# Reshaping a nanobody against a carrot B3 domain protein

The starting design is a 119-residue nanobody that meets its target, a TF-B3 domain-containing protein from carrot (Daucus carota subsp. sativus), with all three CDR loops and part of its framework. Every structure and binding effect here is a model's prediction, and none has been measured.

Target sequence: MDLSGVVVEKFIKILTIADMESDEMKLPGKIISKYGNLIPNTFLLKFLNGYEVPVMHNEENGTISGLSTVYADLDLKVGEMLVFEFDGSMHFNVYVIGTDRLEIEYPCVVHQFQKTRPRNGISLPLKYHTRFLV

Starting nanobody: QVQLQESGGGLVQAGGSLRLSCAASGSTSSIDKMGWYRQAPGKLRELVAAIGKNGKTAYADSVKGRFTISRDNAKNTVYLQMNSLKAEDTAVYYCNAGQVDPNRPYEYWGQGTQVTVSS

Co-folded model of the target and the binder:
């Protein structure tokens, strides 16, 4: 349902050393001003390989947190670019462009989800929910 | 599980008003965001308005000042008051709800209700 055929807003983030040392990422001011009221306190990042990770939105700071796991799971590196798409739903679609200006090869989703949290056969990112404040 | 039921669509003359309702049933205590999308024939589905659990709202630029979203948490129901309707508002309107779960958020969609604005 949430695929092509939806109007989306797009923004980018080029990863710095400071980003890789932090669990948080600041959202662009224009996204906050237009859609900040719409971004839920808990939502998903969805990647092309089927990797999904819950993240938390700190409305007061205009940040999202939970990104350190994403950096580790996808072996992201300084200088790589994240491209985000938002349609007002409970998720951002995310793409990663490597420093060679090509989309990266994503790791195997089954390895990451099956290794860390076998639950009721529901969503793949089950481990990541328990890392966020309830 | 959450089920969404829309109502209130129909035919209305330009300049008129309609009020859409969407009632959520089932496991509703963890619903966070509710909102409305619309899709006209041959066009992409777009966000119209949304309202969070805290009452904060967001609107598409094309409907600001004309549409008002509101929420009755006791009834688990979201409303869209549509005033000053224009022909370009003709679309199927879909209710959407986001649910927070300890494992991951989920989204639910209604079946849609037709709004037709005649000149």
């Amino acid at each position: 349902m949430d695929l092509s055929g939806v109007v989306v807003e797009k923004f980018i983030k080029i990863l710095t050393i400071a980003d890789m040392e932090s669990d948080e990422m600041k959202l662009p001011g224009k996204i906050i001003s237009k859609y900040g009221n719409l971004i839920p306190n808990t939502f998903l990042l969805k990647f092309l390989n089927g990797y999904e990770v819950p993240v938390m939105h700190n409305e007061e700071n205009g940040t999202i947190s939970g990104l350190s796991t994403v950096y580790a799971d996808l072996d992201l590196k300084v200088g790589e670019m994240l491209v985000f798409e938002f349609d007002g739903s409970m998720h951002f679609n995310v793409y990663v462009i490597g420093t060679d200006r090509l989309e990266i090869e994503y790791p195997c989703v089954v390895h990451q989800f099956q290794k860390t949290r076998p639950r009721n056969g529901i969503s793949l990112p089950l481990k990541y929910h328990t890392r966020f404040l309830v | 599980q959450v089920q969404l039921q829309e109502s209130g669509g129909g035919l209305v003359q330009a300049g008129g008003s309609l009020r859409l309702s969407c009632a959520a049933s089932g496991s509703t205590s963890s619903i966070d965001k509710m909102g409305w999308y619309r899709q006209a024939p041959g066009k992409l589905r777009e966000l119209v308005a949304a309202i969070g659990k805290n009452g904060k709202t967001a609107y598409a630029d094309s409907v600001k000042g004309r549409f008002t979203i509101s929420r009755d948490n006791a009834k688990n129901t979201v409303y869209l008051q549509m005033n000053s309707l224009k022909a370009e508002d003709t679309a199927v309107y879909y209710c959407n709800a986001g649910q927070v779960d300890p494992n991951r958020p989920y989204e639910y969609w209604g079946q849609g209700t037709q709004v037709t604005v005649s000149s």

Residues are numbered sequentially along each chain, without an antibody scheme. CDR3 lies on the target's strand from Thr42 to Leu44 and reaches Met90, while CDR2 sits against the target's helical Asn37 and Leu38. The binder's Lys33 and Tyr37 hydrogen bond to the target's backbone around Gly88, and the framework also meets the target's N-terminal stretch. Each variant is built on, and compared with, the best design so far, called the template.

## 1. Position 104

The binder's Arg104, in CDR3, packs on the target's Leu44 and Pro125 and pairs with Glu52, but sits near the like-charged Lys46. Is the binder improved by tryptophan in place of Arg104?

It appears so: predicted binding is better, and this becomes the template. Trp104 lies against the target's Leu44, Glu52 and Pro54. A broad ring on a partly greasy patch, free of charge repulsion, seems worth more than the salt bridge.

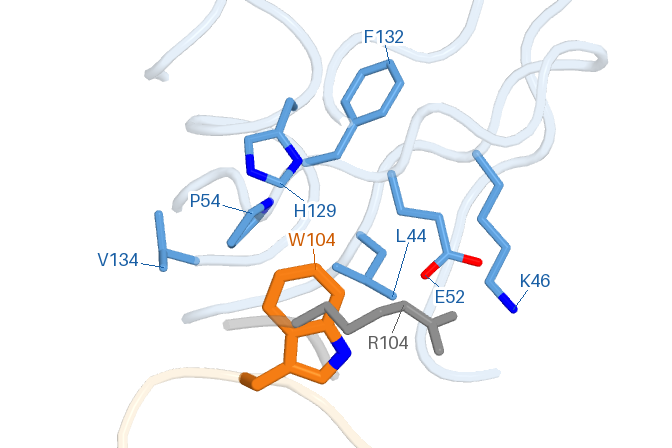
Tryptophan replaces Arg104 near target Leu44, Glu52 and Pro54, with the old side chain gray, the new one orange and the target blue. In every panel, a dashed line is a polar contact in that particular model; the description keeps to bonds found in a majority of the models.

## 2. Positions 57 and 98

In the template, Thr57 of CDR2 has no lasting target contact, and Gly98 of CDR3 only grazes the target's Met90. Should we worry about leucine in place of Thr57 and isoleucine in place of Gly98?

No, the pair should enhance binding, and both are carried forward. The nanobody shifts, Leu57's backbone hydrogen bonds to the target's Asn37, and Ile98 nestles against Pro40 and Met90. Filling that hydrophobic gap plausibly helps, though neither change is tested alone.

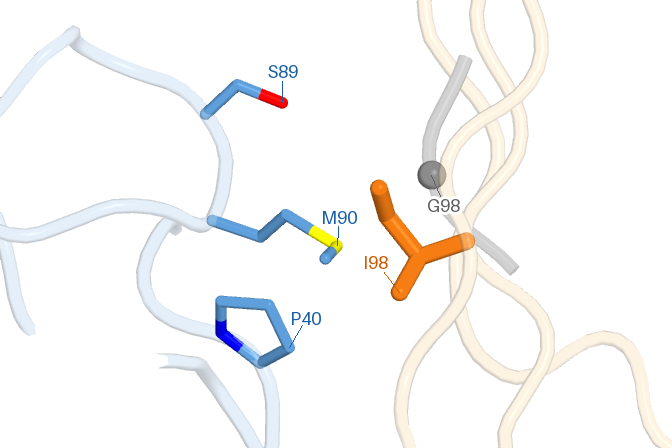
Isoleucine replaces Gly98 near target Pro40, Ser89 and Met90.

## 3. Positions 98 and 105

Ile98 rests on the target's Pro40 and Met90, and Pro105 on its Thr42, Phe43, Leu44 and Met90. Good or bad for binding: phenylalanine in place of Ile98 and serine in place of Pro105?

Bad. Predicted binding is far worse, with no reliable placement on the target. The ring may be too bulky, or serine may cost CDR3 packing and stiffness.

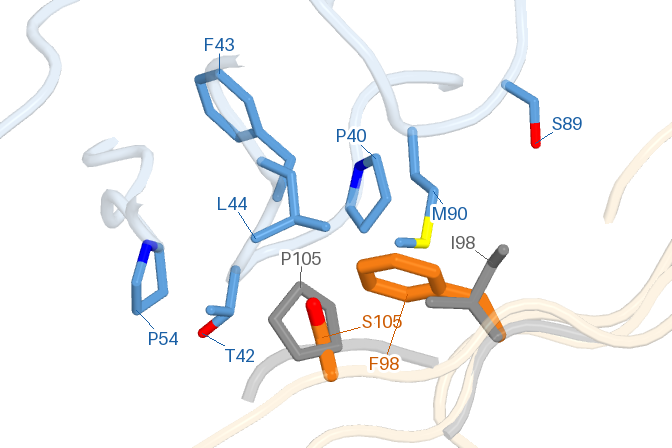
Phe98 and Ser105, overlaid on the template's pose, near target Pro40, Thr42 and Met90.

## 4. Positions 57 and 96

Leu57 bonds to the target's Asn37 through its backbone, and Asn96, in CDR3, brushes Ser89. Do phenylalanine in place of Leu57 and aspartate in place of Asn96 improve the binder?

It appears not; predicted binding falls sharply. Both positions keep their contacts, but the pose moves, and the binder's Arg45 and Ala58 lose their packing on the target's Leu3 and Asn37. The contacts don't reveal which change is responsible.

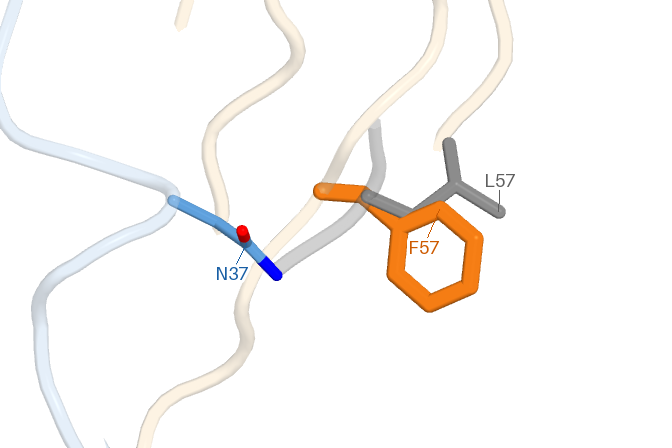
Phenylalanine replaces Leu57 beside target Asn37.

## 5. Positions 98 and 106

Ile98 covers the target's Pro40 and Met90, while Tyr106, also in CDR3, just reaches Met90. Might proline in place of Ile98 and alanine in place of Tyr106 harm binding?

Yes, binding is predicted to worsen greatly, and the pose becomes uncertain. Proline could distort the loop's backbone, and the tyrosine may have been supporting its shape.

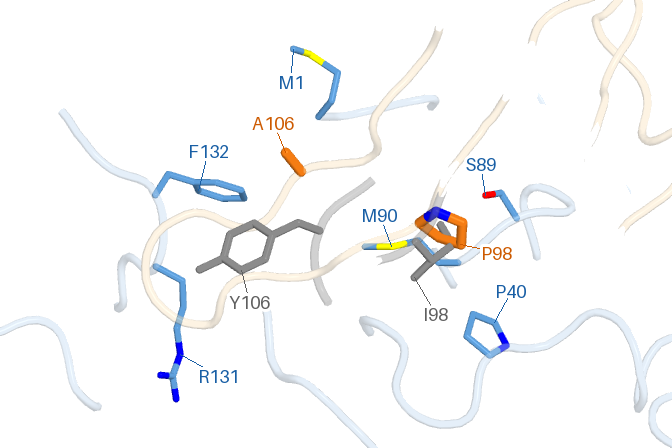
Pro98 and Ala106, overlaid on the template's pose, near target Pro40, Ser89 and Met90.

## 6. Positions 33 and 104

Lys33, in CDR1, now hydrogen bonds to the backbone of the target's Leu38, and Trp104 spans the target's Leu44, Glu52, Pro54 and His129. Good or bad: leucine in place of Lys33 and aspartate in place of Trp104?

Bad, by a wide predicted margin, with no dependable pose. Leucine's side chain cannot hydrogen bond, and aspartate would trade the ring for a negative charge near Glu52.

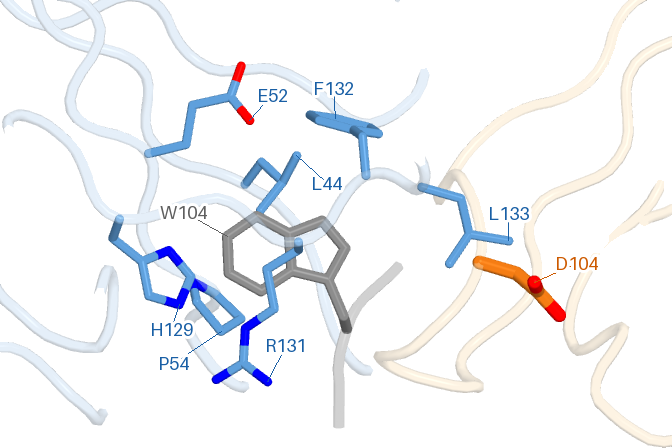
Aspartate replaces Trp104, overlaid on the template's pose, near target Leu44, Glu52 and Pro54.

## 7. Positions 56 and 100

Lys56, in CDR2, leans on the target's Asn37 and forms a salt bridge with Glu59. Val100, in CDR3, touches the target's Thr42. Is the binder better with tyrosine in place of Lys56 and threonine in place of Val100?

Apparently not; predicted binding is much weaker. The pose shifts, Tyr56 keeps Asn37 and bonds to the target's Lys34 backbone, and Thr100 hardly meets Thr42. The new bonding probably cannot repay the lost salt bridge and packing.

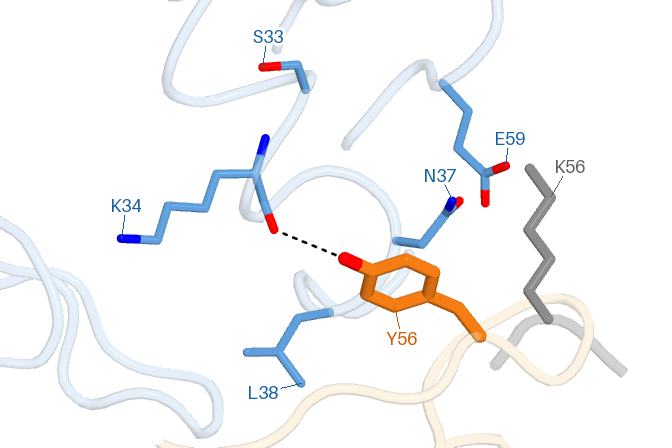
Tyrosine replaces Lys56 near target Lys34, Asn37 and Glu59.

## 8. Positions 33 and 57

Lys33 bonds to the target's Leu38 backbone, and Leu57's backbone to its Asn37. Is there reason to fear glutamine in place of Lys33 and threonine in place of Leu57?

Yes, binding is expected to suffer badly, and no convincing pose emerges. Glutamine can donate a hydrogen bond but is shorter and uncharged, which may matter, though the threonine could also be responsible.

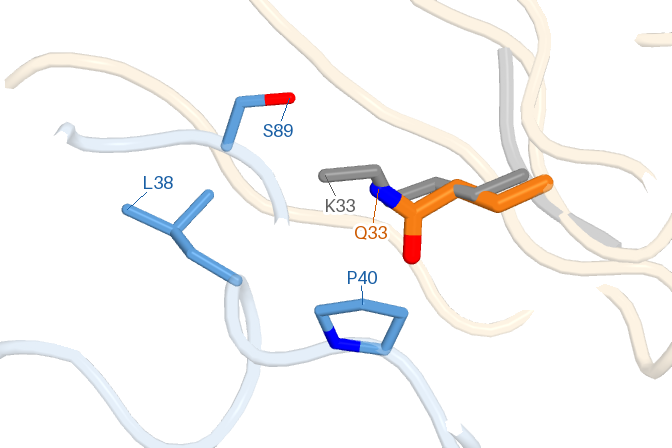
Glutamine replaces Lys33 near target Leu38, Pro40 and Ser89.

## 9. Positions 57 and 58

Beside Leu57 and its bond to the target's Asn37, Ala58 tucks against Asn37 and Leu38. Good or bad: threonine in place of Leu57 and leucine in place of Ala58?

Bad, with a large predicted loss. Thr57 drops the bond, and Leu58 retains only the target's Leu38. The larger residue at 58 may push CDR2 off the helix.

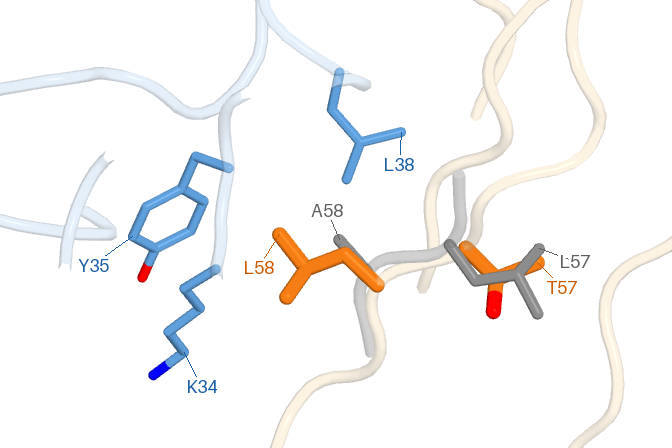
Thr57 and Leu58 near target Lys34, Tyr35 and Leu38, with the template overlaid on the new pose.

## 10. Positions 33 and 96

Lys33 reaches the target's Leu38 backbone, and Asn96 skims its Ser89. Does the binder gain from tyrosine in place of Lys33 and arginine in place of Asn96?

It appears not; predicted binding is far poorer and the placement unreliable. Two bulky residues may crowd this part of the interface.

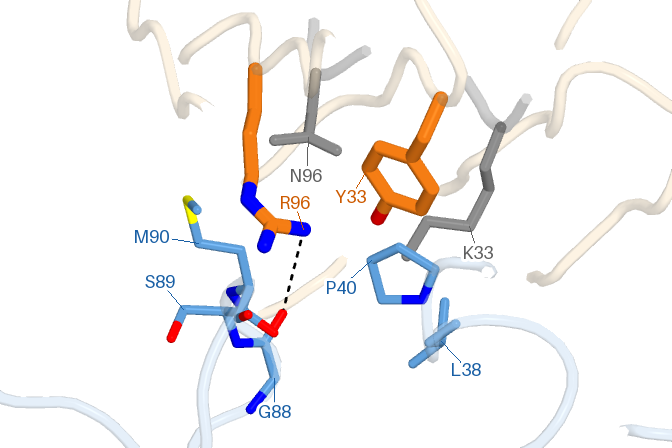
Tyr33 and Arg96 near target Leu38, Ser89 and Met90.

## 11. Positions 32 and 107

Asp32, in CDR1, grazes the target's Pro40 and Asn41. Glu107, in CDR3, hydrogen bonds to the target's Ser89 and packs on Met90, near the like-charged Asp87. Could tyrosine in place of Asp32 and aspartate in place of Glu107 damage binding?

Yes, the predicted drop is steep. Tyr32 bonds to the target's Ile39 and packs on Ile39 and Pro40, but the pose shifts and Ile98 loses Pro40. Asp107 misses Ser89, perhaps because it is too short.

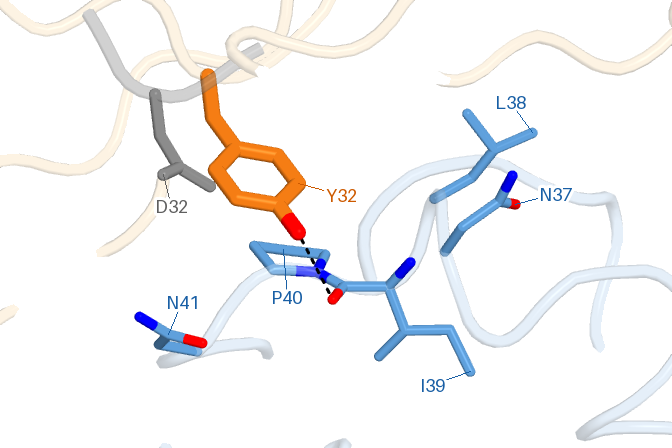
Tyrosine replaces Asp32 near target Ile39, Pro40 and Asn41.

## 12. Positions 32 and 106

Asp32 lightly touches the target's Pro40 and Asn41, as Tyr106 does its Met90. Good or bad: histidine in place of Asp32 and valine in place of Tyr106?

Bad; modelled binding is much worse. His32 settles on Pro40 and Val106 still grazes Met90, but the nanobody moves and CDR2 loses some packing on the target's Asn37 and Glu59. A ring at 32 may nudge it out of position.

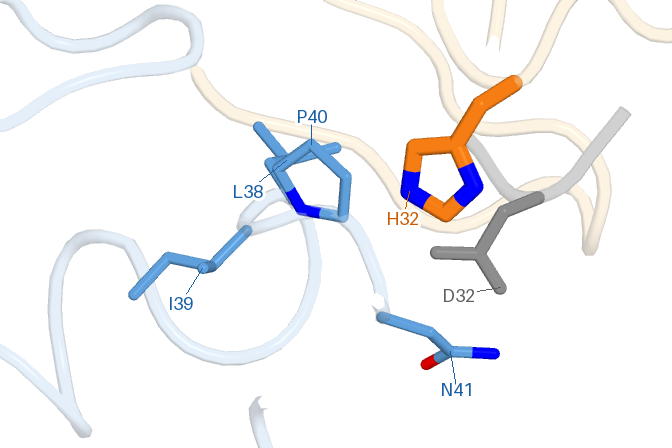
Histidine replaces Asp32 near target Pro40 and Asn41.

## 13. Position 103

Asn103, in CDR3, makes only glancing contact with the target's Thr42 and Pro54. Is glycine in place of Asn103 an improvement?

It appears not; predicted binding worsens greatly. Gly103 still brushes Pro54, so the contacts explain little. Glycine may loosen the loop that presents Trp104 and Pro105.

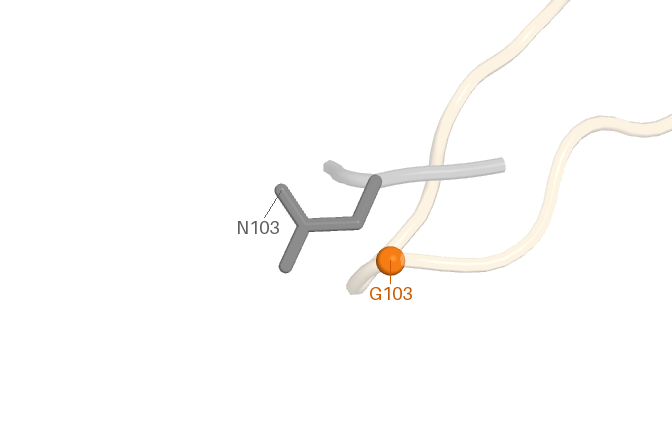
Glycine replaces Asn103, with no target residue near enough to draw.

## 14. Positions 33 and 98

Lys33 holds the target's Leu38 backbone, and Ile98 sits on its Pro40 and Met90. Should serine in place of Lys33 and leucine in place of Ile98 worry us?

Yes, predicted binding is far weaker, without a trustworthy pose. Serine is probably too short to reach Leu38, and leucine's different branching may also matter.

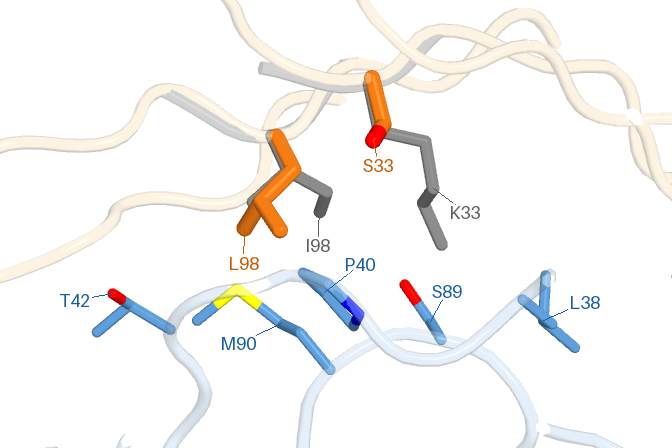
Ser33 and Leu98, overlaid on the template's pose, near target Leu38, Pro40 and Met90.

## 15. Positions 33 and 52

Lys33 has its bond to the target's Leu38, while Gly52, in CDR2, makes no steady contact. Good or bad: arginine in place of Lys33 and asparagine in place of Gly52?

Good. Predicted binding improves, and both changes enter the template. Arg33 packs on the target's Leu38 and Ser89 and hydrogen bonds to both backbones and the serine side chain. Asn52 only skims the target's Glu59. Arginine's long reach and several donors are the likelier explanation, though the changes are not separated.

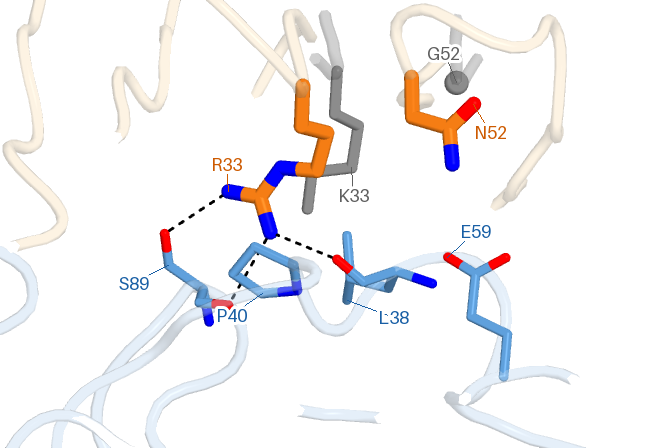
Arg33 and Asn52 near target Leu38, Glu59 and Ser89.

## 16. Positions 57 and 98

Leu57 still bonds to the target's Asn37, and Ile98 still covers Pro40 and Met90. Is the binder helped by aspartate in place of Leu57 and leucine in place of Ile98?

It appears not; predicted binding falls a long way. Leu98 keeps both contacts, but Asp57 loses its bond. The pose shifts, costing Arg33 its bond to the target's Ser89 side chain. Either change might disturb the fit.

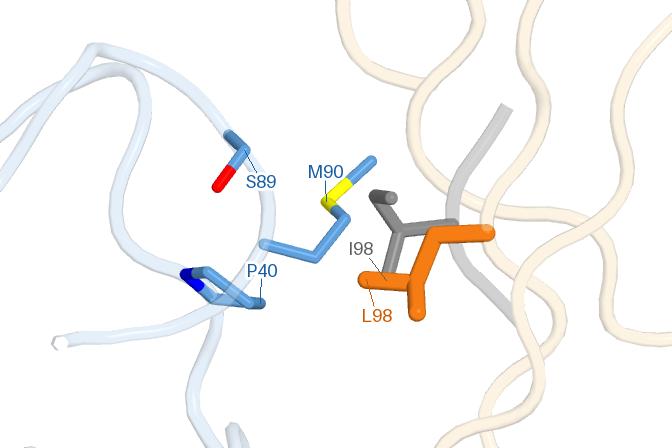
Leucine replaces Ile98 near target Pro40, Ser89 and Met90.

## What this target wants

The best design is variant 15, which adds Arg33, Asn52, Leu57, Ile98 and Trp104 to the start. It has a confidently modelled interface and far better predicted binding than the starting nanobody.

Final nanobody: QVQLQESGGGLVQAGGSLRLSCAASGSTSSIDRMGWYRQAPGKLRELVAAINKNGKLAYADSVKGRFTISRDNAKNTVYLQMNSLKAEDTAVYYCNAIQVDPNWPYEYWGQGTQVTVSS

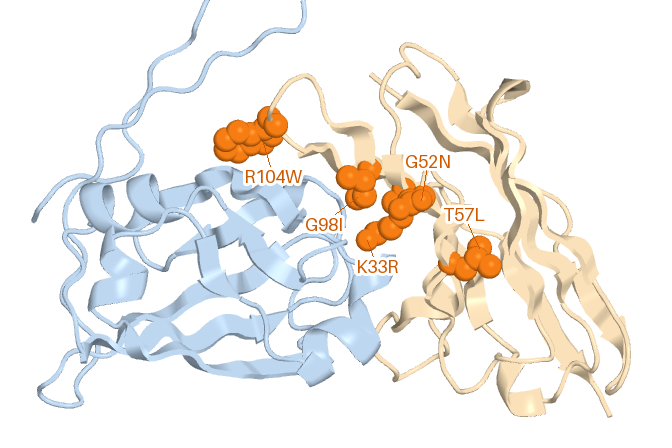
The final complex, with the target pale blue, the binder pale orange and the changed side chains as orange spheres.

The predictions favor hydrophobic packing from CDR3: a large aromatic at 104 over the target's Leu44, Pro54 and Phe113, proline at 105 on the neighboring strand, and isoleucine at 98 against Pro40 and Met90. Only Trp104's benefit is shown in isolation.

Around that core, they favor a long, positive hydrogen bond donor at 33, with arginine bridging the target's Leu38 and Ser89. CDR2 does best with Lys56 paired to the target's Glu59, and with Leu57 and a small Ala58 at the helix. Glu107 bonds to the target's Ser89, while the binder's Gln99, Asp101 and Tyr108 engage its Arg117.

The models disfavor glycine at 103. With less certainty, since these changes come in pairs, they also disfavor short or uncharged residues at 33, rings at 32, and replacing Leu57, Asn96, Ile98 or Tyr106. Even a residue that hardly touches this target may be holding a loop where it needs to be.